The target was an AP2/ERF domain-containing protein from Bacteroidota.

Target sequence: MEKKGRPATKPPTLKEGFYLEVRSKGSSTGVKIRRDTKAEMEFAVRQYEKSKTVTYLGEVKAGRWVDGKNAGKKT

Starting nanobody, numbered sequentially along the chain: QVQLQESGGGLVQAGGSLRLSCAGSGRTSGIAEMAWFRQAPGKEREFVSSIYLKIGLIVYRDSVKGRFTIARDNAANAVYLQMNSLKPEDTAVYYCAARYRGADDYYWGQGTQVTVSS

This is the structural model for those sequences.
Amino acid sequence: MEKKGRPATKPPTLKEGFYLEVRSKGSSTGVKIRRDTKAEMEFAVRQYEKSKTVTYLGEVKAGRWVDGKNAGKKT
Amino acid sequence: QVQLQESGGGLVQAGGSLRLSCAGSGRTSGIAEMAWFRQAPGKEREFVSSIYLKIGLIVYRDSVKGRFTIARDNAANAVYLQMNSLKPEDTAVYYCAARYRGADDYYWGQGTQVTVSS
């Protein structure tokens, strides 16, 4: 049976890729940074770690986190 | 600064396994990344694998994915490279490398020879 009523807007799933959280010292929140490849993620880590707190969130494939801090979770 | 000592190299038949170890001594605080590189005769040194110690990012060269596993010692600035399903093209001197947080350059070990015979 098809859904009734106005079509629901699907919650956005994260684009496939590699994700880093970058947070300024003293901040309780960070900015999510995405890169296409692990090599580009490495470069980002090296640049941001000079002045920021970085956390590797993981790789997203098919709507799921496959490694990193979020491993095993759905996006 | 950090001093690195590799061990575990040797001669092994194709399809075999070896486990390399790299122990850090001296100044080991503040190391952000430890890595393995290799250099075969007549070739440039090439990246094999790295681990970003605190954040847990792990990277492999494509040709070793699924065969090699990098891991850290829980209590030390030491890393291991488990090498399975070895091929003759894996023959090289393997170097451990370490990079301090914020730095661009690695400190290098002296290398350990891995020879894979057919």
């Amino acid at each position: 049976m098809e859904k009734k009523g106005r079509p629901a807007t699907k919650p956005p799933t994260l684009k496939e890729g590699f994700y880093l959280e970058v947070r300024s010292k003293g901040s309780s929140t960070g900015v999510k940074i995405r890169r296409d490849t692990k090599a580009e993620m490495e470069f980002a880590v090296r640049q941001y770690e000079k002045s920021k707190t970085v956390t590797y969130l993981g790789e997203v494939k098919a709507g799921r986190w496959v490694d990193g801090k979020n491993a095993g979770k759905k996006t | 600064q950090v001093q690195l000592q590799e061990s575990g190299g040797g001669l092994v038949q194709a399809g075999g396994s070896l486990r390399l170890s790299c122990a850090g001594s001296g100044r080991t605080s503040g190391i952000a990344e430890m890595a393995w590189f290799r250099q075969a005769p007549g070739k440039e040194r090439e990246f094999v694998s790295s681990i970003y110690l605190k954040i847990g990012l792990i990277v492999y060269r494509d040709s070793v994915k699924g065969r090699f596993t990098i891991a850290r010692d829980n209590a030390a600035n030491a890393v291991y490279l488990q090498m399975n399903s070895l091929k003759p093209e894996d023959t090289a001197v393997y170097y451990c490398a370490a990079r301090y947080r914020g730095a661009d350059d690695y400190y290098w070990g002296q290398g350990t020879q891995v020879t894979v015979s057919s």

Every structure and every effect on binding described here was computed rather than measured.

The first candidate, with arginine in place of Gly102 in the binder's CDR3, was predicted to bind far more poorly than the starting design. The glycine backbone had hydrogen-bonded to target Glu49. Arginine lost that bond and lay against target Lys50, while the binder's Arg101 stopped packing against Glu49. A long, positive side chain beside a lysine may have unsettled this turn. The starting design remained the incumbent.

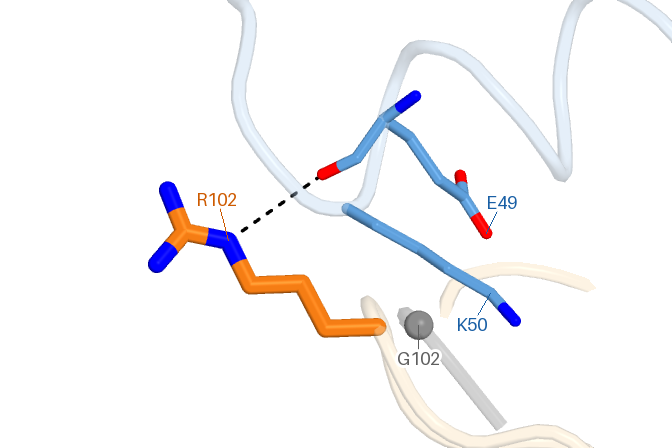
Arginine in place of Gly102, with the old residue gray, the new one orange, and target Glu49 and Lys50 blue. These views use one predicted model apiece and draw its polar contacts as dashes; the description keeps to bonds found in a majority of the models.

When alanine in place of Ile58 and glutamine in place of Asp104 were introduced, predicted binding weakened. In CDR2, position 58 lost its backbone hydrogen bond to target Lys38. In CDR3, neutral glutamine gave up the aspartate's salt bridge with target Lys50 and only grazed target Arg46. Either loss could have mattered, and neither substitution was kept.

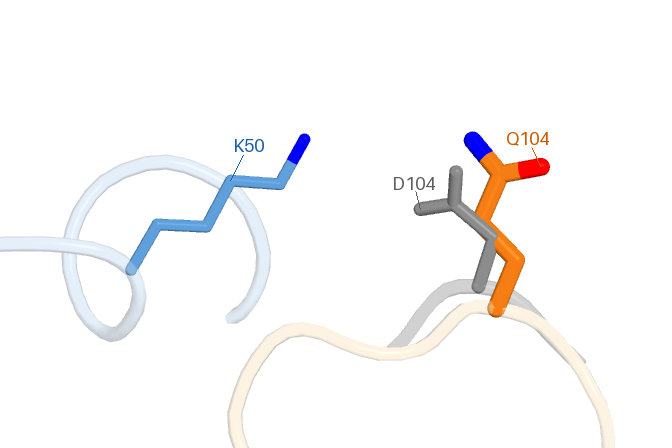
Glutamine in place of Asp104, shown with target Lys50.

With isoleucine in place of Val59 in CDR2, the modelled interface was better than the incumbent's. Both side chains rested against target Glu42, so no new contact explained the gain, though isoleucine's extra carbon may have filled the space more snugly. This candidate became the incumbent.

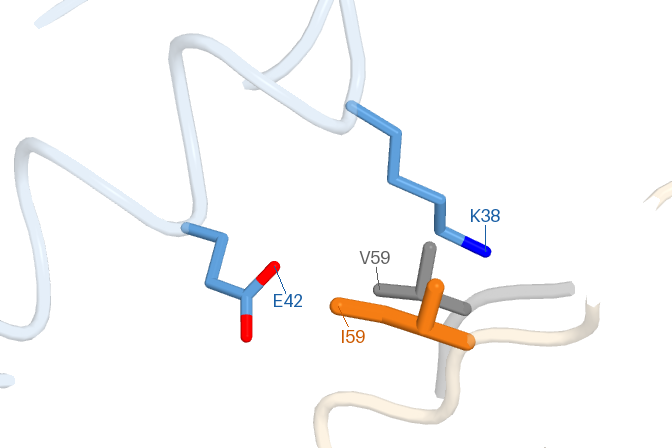
Isoleucine in place of Val59, shown with target Lys38 and Glu42.

Aspartate in place of Gly56, together with arginine in place of Gly102, gave a binder expected to be far poorer than the incumbent. Position 56 in CDR2 only brushed target Tyr56 before and after. Arginine again traded the backbone bond to target Glu49 for contact with Lys50, and binder Leu57 came away from target Lys38. The first candidate suggested that arginine could account for much of the damage.

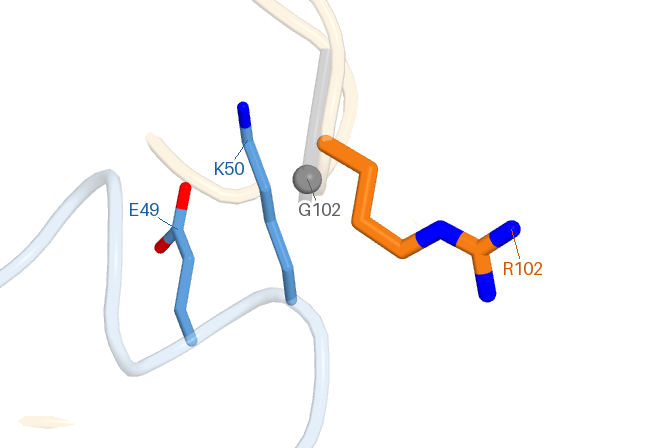
Arginine in place of Gly102, shown with target Glu49 and Lys50.

Once serine in place of Glu33 and isoleucine in place of Leu57 were introduced, computed binding was severely impaired. Glu33 in CDR1 had formed a salt bridge with target Arg46, and Leu57 in CDR2 had leaned on target Lys38 and Tyr56. The candidate could not be placed reliably on the target, so its contacts offered no explanation.

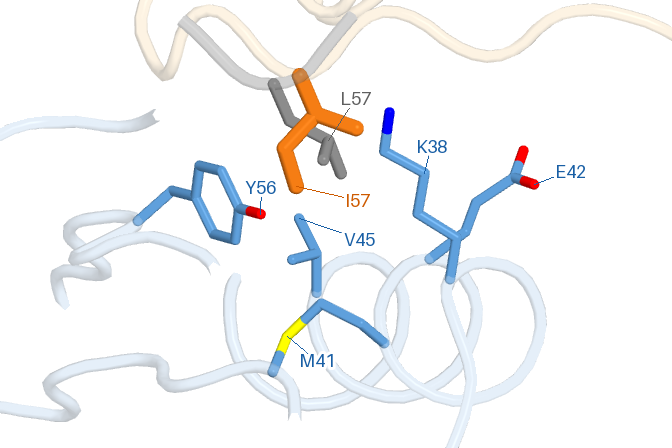
Isoleucine in place of Leu57, among target Lys38, Met41, Glu42, Val45 and Tyr56.

For phenylalanine in place of Leu57 and tyrosine in place of Asp105, the predicted interface surpassed the incumbent's. The phenyl ring kept leucine's contacts with target Lys38 and Tyr56 and also reached Met41 and Glu42. Position 105 in CDR3 made no lasting contact in either form. Broader packing by the ring was a plausible cause, although the substitutions were not tested separately. Both were carried forward.

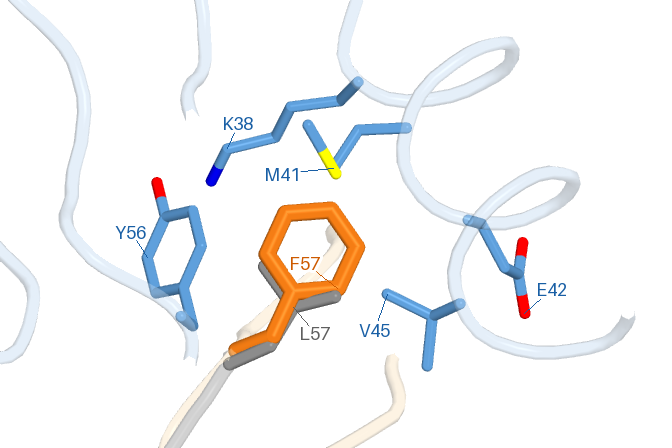
Phenylalanine in place of Leu57, among target Lys38, Met41, Glu42, Val45 and Tyr56.

Valine in place of Ile59, with aspartate in place of Tyr100, left the binder predicted to be on par with the incumbent. The shorter valine merely skimmed target Lys38 and Glu42, whereas isoleucine had packed against Glu42. Position 100 in CDR3 had no stable partner either way. The lighter contact carried no clear cost in this pairing, and the incumbent stayed.

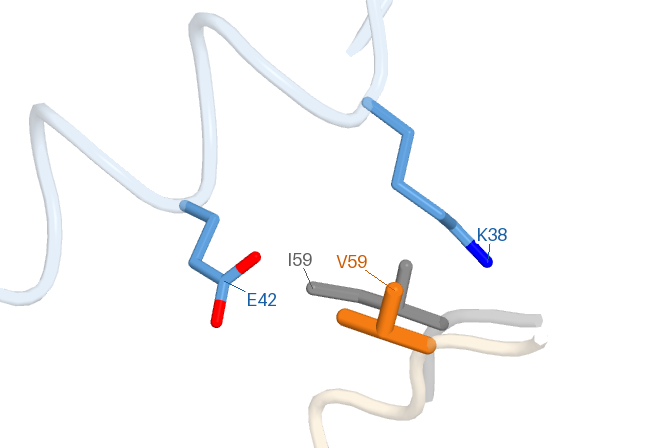
Valine in place of Ile59, shown with target Lys38 and Glu42.

When serine in place of Glu33 was combined with glutamine in place of Arg99, the forecast was weaker binding. Two salt bridges vanished, from Glu33 to target Arg46 and from Arg99 in CDR3 to target Glu49. Binder Tyr52 also lost its hydrogen bond to Arg46, and binder Arg101 and Gly102 lost theirs to Glu49. Arg46 gained a hydrogen bond from the glutamine and a salt bridge from binder Asp104, but these apparently could not replace the original network.

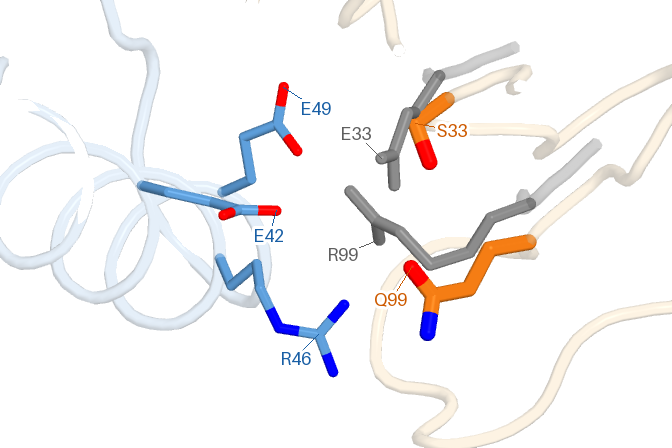
Glutamine in place of Arg99 and serine in place of Glu33, with target Glu42, Arg46 and Glu49.

The computed interface for serine in place of Ala103 was about equal to the incumbent's. Neither residue at this CDR3 position held on to the target, which probably explained the tolerance. Binder Asp104 picked up a salt bridge with target Arg46 without evident benefit, and the substitution was not retained.

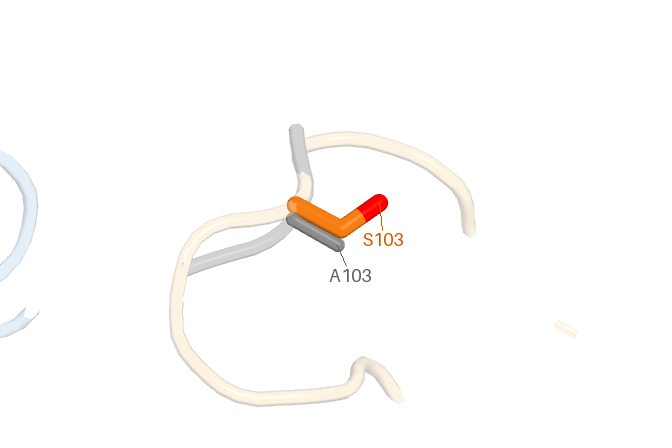
Serine in place of Ala103, with no target residue near enough to draw.

Phenylalanine in place of Gly56, along with leucine in place of Phe57, yielded a binder predicted to be better than the incumbent. Where glycine had made no steady contact, the new ring lay against target Thr55, Gly68 and Lys69. The smaller leucine kept only target Met41 and Tyr56, and binder Ile58 lost its backbone bond to target Lys38. Meanwhile, binder Ile55 shifted its packing from target Tyr56 to Thr55 and formed a backbone-to-backbone hydrogen bond with Tyr56. Together, the substitutions seemed to seat CDR2 more closely along the target's strand, and both entered the incumbent.

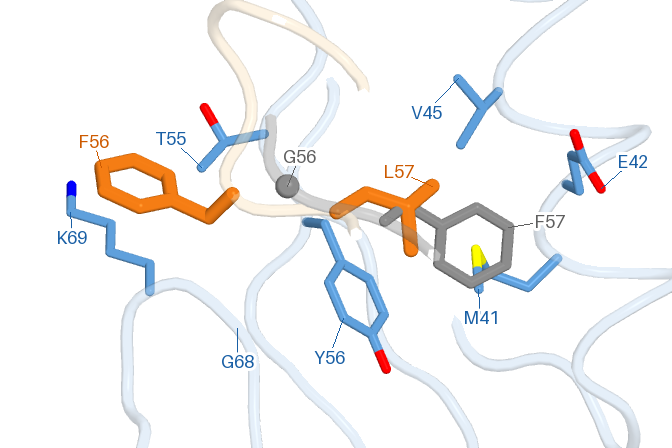
Phenylalanine in place of Gly56 and leucine in place of Phe57, with target residues including Met41, Thr55, Tyr56, Gly68 and Lys69.

When valine in place of Leu57 was introduced alone, predicted binding fell sharply. Valine still touched target Met41 and Tyr56, but binder Ile55 lost its backbone bond to Tyr56 and its packing against target Val54 and Thr55. Binder Ile58 regained its bond to target Lys38. Valine is shorter and branches closer to the backbone, so it may have drawn the loop away from the strand. A residue could evidently keep its own partners while its neighbours lost theirs.

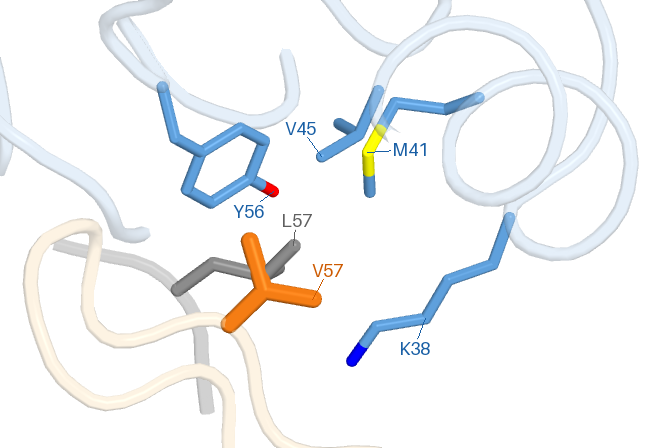
Valine in place of Leu57, among target Lys38, Met41, Val45 and Tyr56.

With glycine in place of Phe56 and valine in place of Ile59, the modelled interface was far worse than the incumbent's. Valine preserved the contacts with target Lys38 and Glu42, but glycine left target Thr55, Gly68 and Lys69 without the ring. Binder Ile55 lost its backbone bond to the strand, and binder Leu57 parted from target Met41. Since valine had been tolerated earlier, the missing ring was the likelier cause.

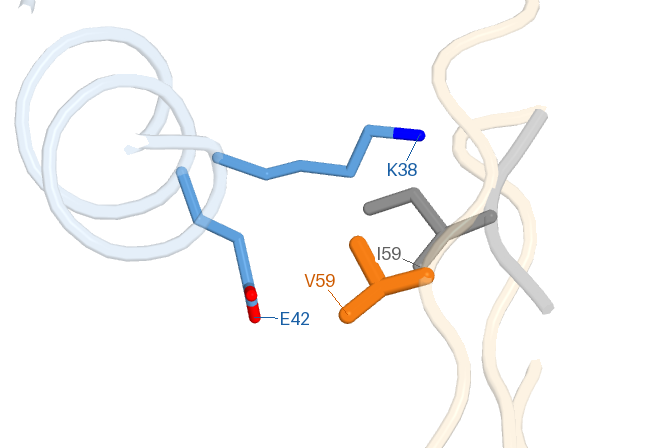
Valine in place of Ile59, beside target Lys38 and Glu42.

Aspartate in place of Glu33, plus phenylalanine in place of Leu57, made a binder expected to be poorer than the incumbent. Aspartate kept the salt bridge with target Arg46, although binder Tyr52 now packed against that arginine instead of hydrogen-bonding to it. Phenylalanine again spread to target Lys38 and Glu42, while binder Ile55 lost its backbone bond to target Tyr56. Wider packing at position 57 may have competed with pairing along the strand.

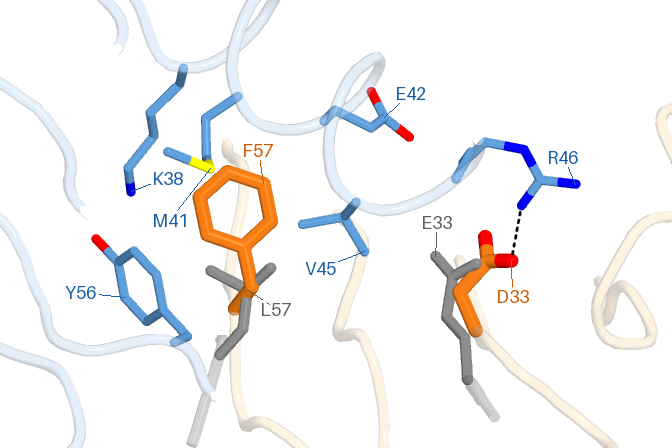
Phenylalanine in place of Leu57 and aspartate in place of Glu33, with target residues including Lys38, Glu42, Arg46 and Tyr56.

After threonine in place of Tyr52 and isoleucine in place of Leu57 were introduced, computed binding dropped steeply. Tyr52 in CDR2 had hydrogen-bonded to target Glu42 and Arg46 and packed against Glu42 and Val45, while Leu57 had covered target Met41 and Tyr56. No trustworthy arrangement of the complex emerged. Threonine probably lacked tyrosine's reach, but the isoleucine could also have contributed.

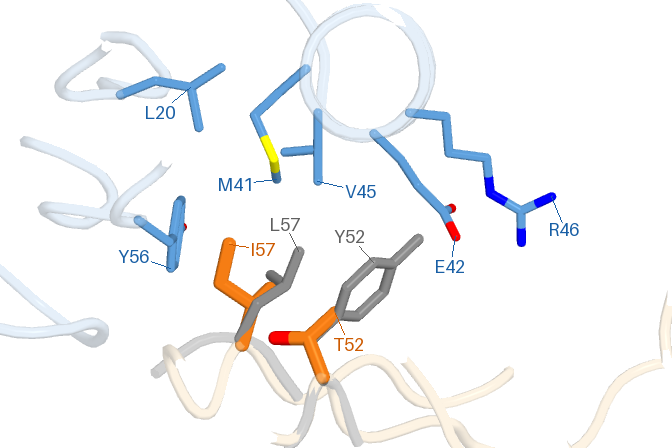
Isoleucine in place of Leu57 and threonine in place of Tyr52, overlaid on the earlier design's pose, with target residues including Met41, Glu42, Arg46 and Tyr56.

For asparagine in place of Glu33 and phenylalanine in place of Tyr52, the predicted interface fell short of the incumbent's. Asparagine lost the salt bridge with target Arg46. Phenylalanine still lay against target Glu42 and Val45 but, lacking a hydroxyl, formed neither of tyrosine's hydrogen bonds. Binder Ile55 and Phe56 also slipped off target Thr55, and the backbone bond to target Tyr56 disappeared. Similar shapes seemed insufficient without the charge and the hydroxyl.

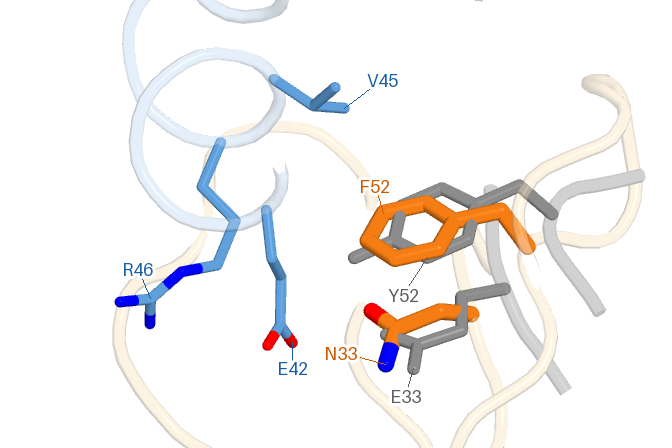
Phenylalanine in place of Tyr52 and asparagine in place of Glu33, with target Glu42, Val45 and Arg46.

Glutamate in place of Ala32 in CDR1, with phenylalanine in place of Tyr100, produced a binder predicted to be much poorer than the incumbent. Both original residues had lightly touched target Glu49, and the new complex was too uncertain to interpret. Repulsion between the added glutamate and Glu49 was one possible cause.

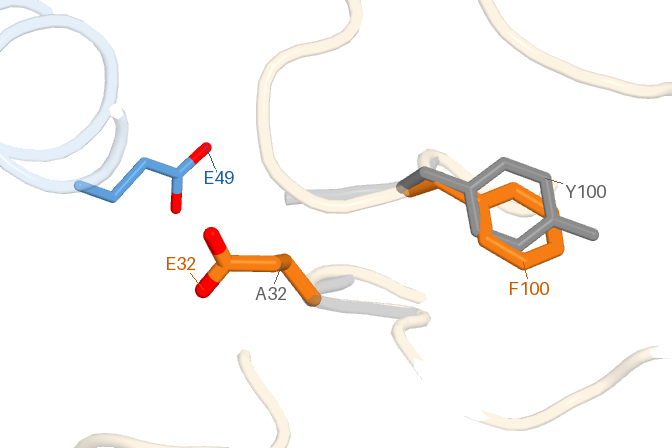
Glutamate in place of Ala32 and phenylalanine in place of Tyr100, overlaid on the earlier design's pose, with target Glu49.

When arginine in place of Tyr52 was paired with phenylalanine in place of Leu57, expected binding was greatly impaired. The candidate found no dependable position, leaving it unclear what replaced tyrosine's bonds to target Glu42 and Arg46 or leucine's packing against target Met41 and Tyr56. Arginine would have removed an aromatic ring and brought positive charge near Arg46, which may have outweighed any attraction to Glu42.

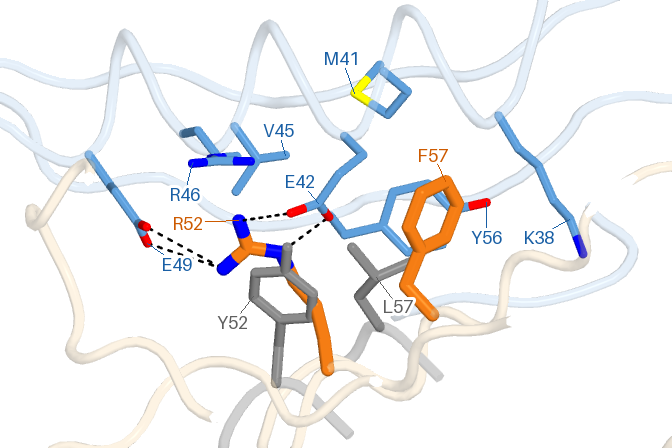
Arginine in place of Tyr52 and phenylalanine in place of Leu57, with target residues including Met41, Glu42, Val45, Arg46 and Tyr56.

With histidine in place of Phe56 and serine in place of Arg99, the computed interface was far worse than the incumbent's. Histidine was more polar than the ring that had covered target Thr55, Gly68 and Lys69, and serine could not reproduce arginine's salt bridge with target Glu49. Without a reliable model of this complex, their separate effects remained unknown, and the incumbent stood.

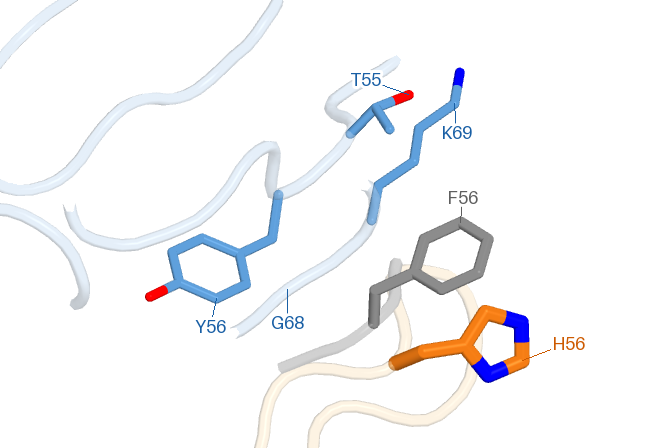
Histidine in place of Phe56, with target Thr55, Tyr56, Gly68 and Lys69.

The best design overall carried phenylalanine in place of Gly56, isoleucine in place of Val59 and tyrosine in place of Asp105. It was predicted to bind far better than the starting nanobody, and its interface was modelled with confidence.

Final sequence: QVQLQESGGGLVQAGGSLRLSCAGSGRTSGIAEMAWFRQAPGKEREFVSSIYLKIFLIIYRDSVKGRFTIARDNAANAVYLQMNSLKPEDTAVYYCAARYRGADYYYWGQGTQVTVSS

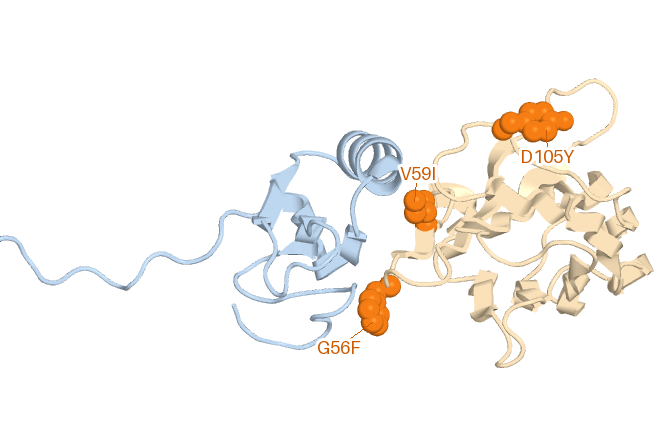
The whole final complex, with the target pale blue, the binder pale orange and the side chains that differ from the start as orange spheres.

Against the target's helix, the predictions favored a network of charged and polar binder residues. Glu33 paired with target Arg46 and Arg99 with target Glu49, even though each also sat near a like charge. Tyr52 supplied both a ring for packing and hydrogen bonds to target Glu42 and Arg46. Binder Tyr106 also bonded to Arg46, while binder Arg101 and the backbone of a small Gly102 held Glu49.

Along the rest of CDR2, the predictions favored hydrophobic side chains of particular shapes: Ile55 with its backbone paired to target Tyr56, phenylalanine at 56 reaching the target's strand and loop, leucine beside it at 57, and isoleucine at 59 against the helix. Binder Tyr105 was carried along with no demonstrated role. The clearest things to avoid were arginine at 102 and valine at 57, each tested alone. Candidates that altered Glu33, Tyr52, Phe56 or Arg99, or put glutamate at 32, were also predicted to bind more poorly, though that evidence always came from paired substitutions.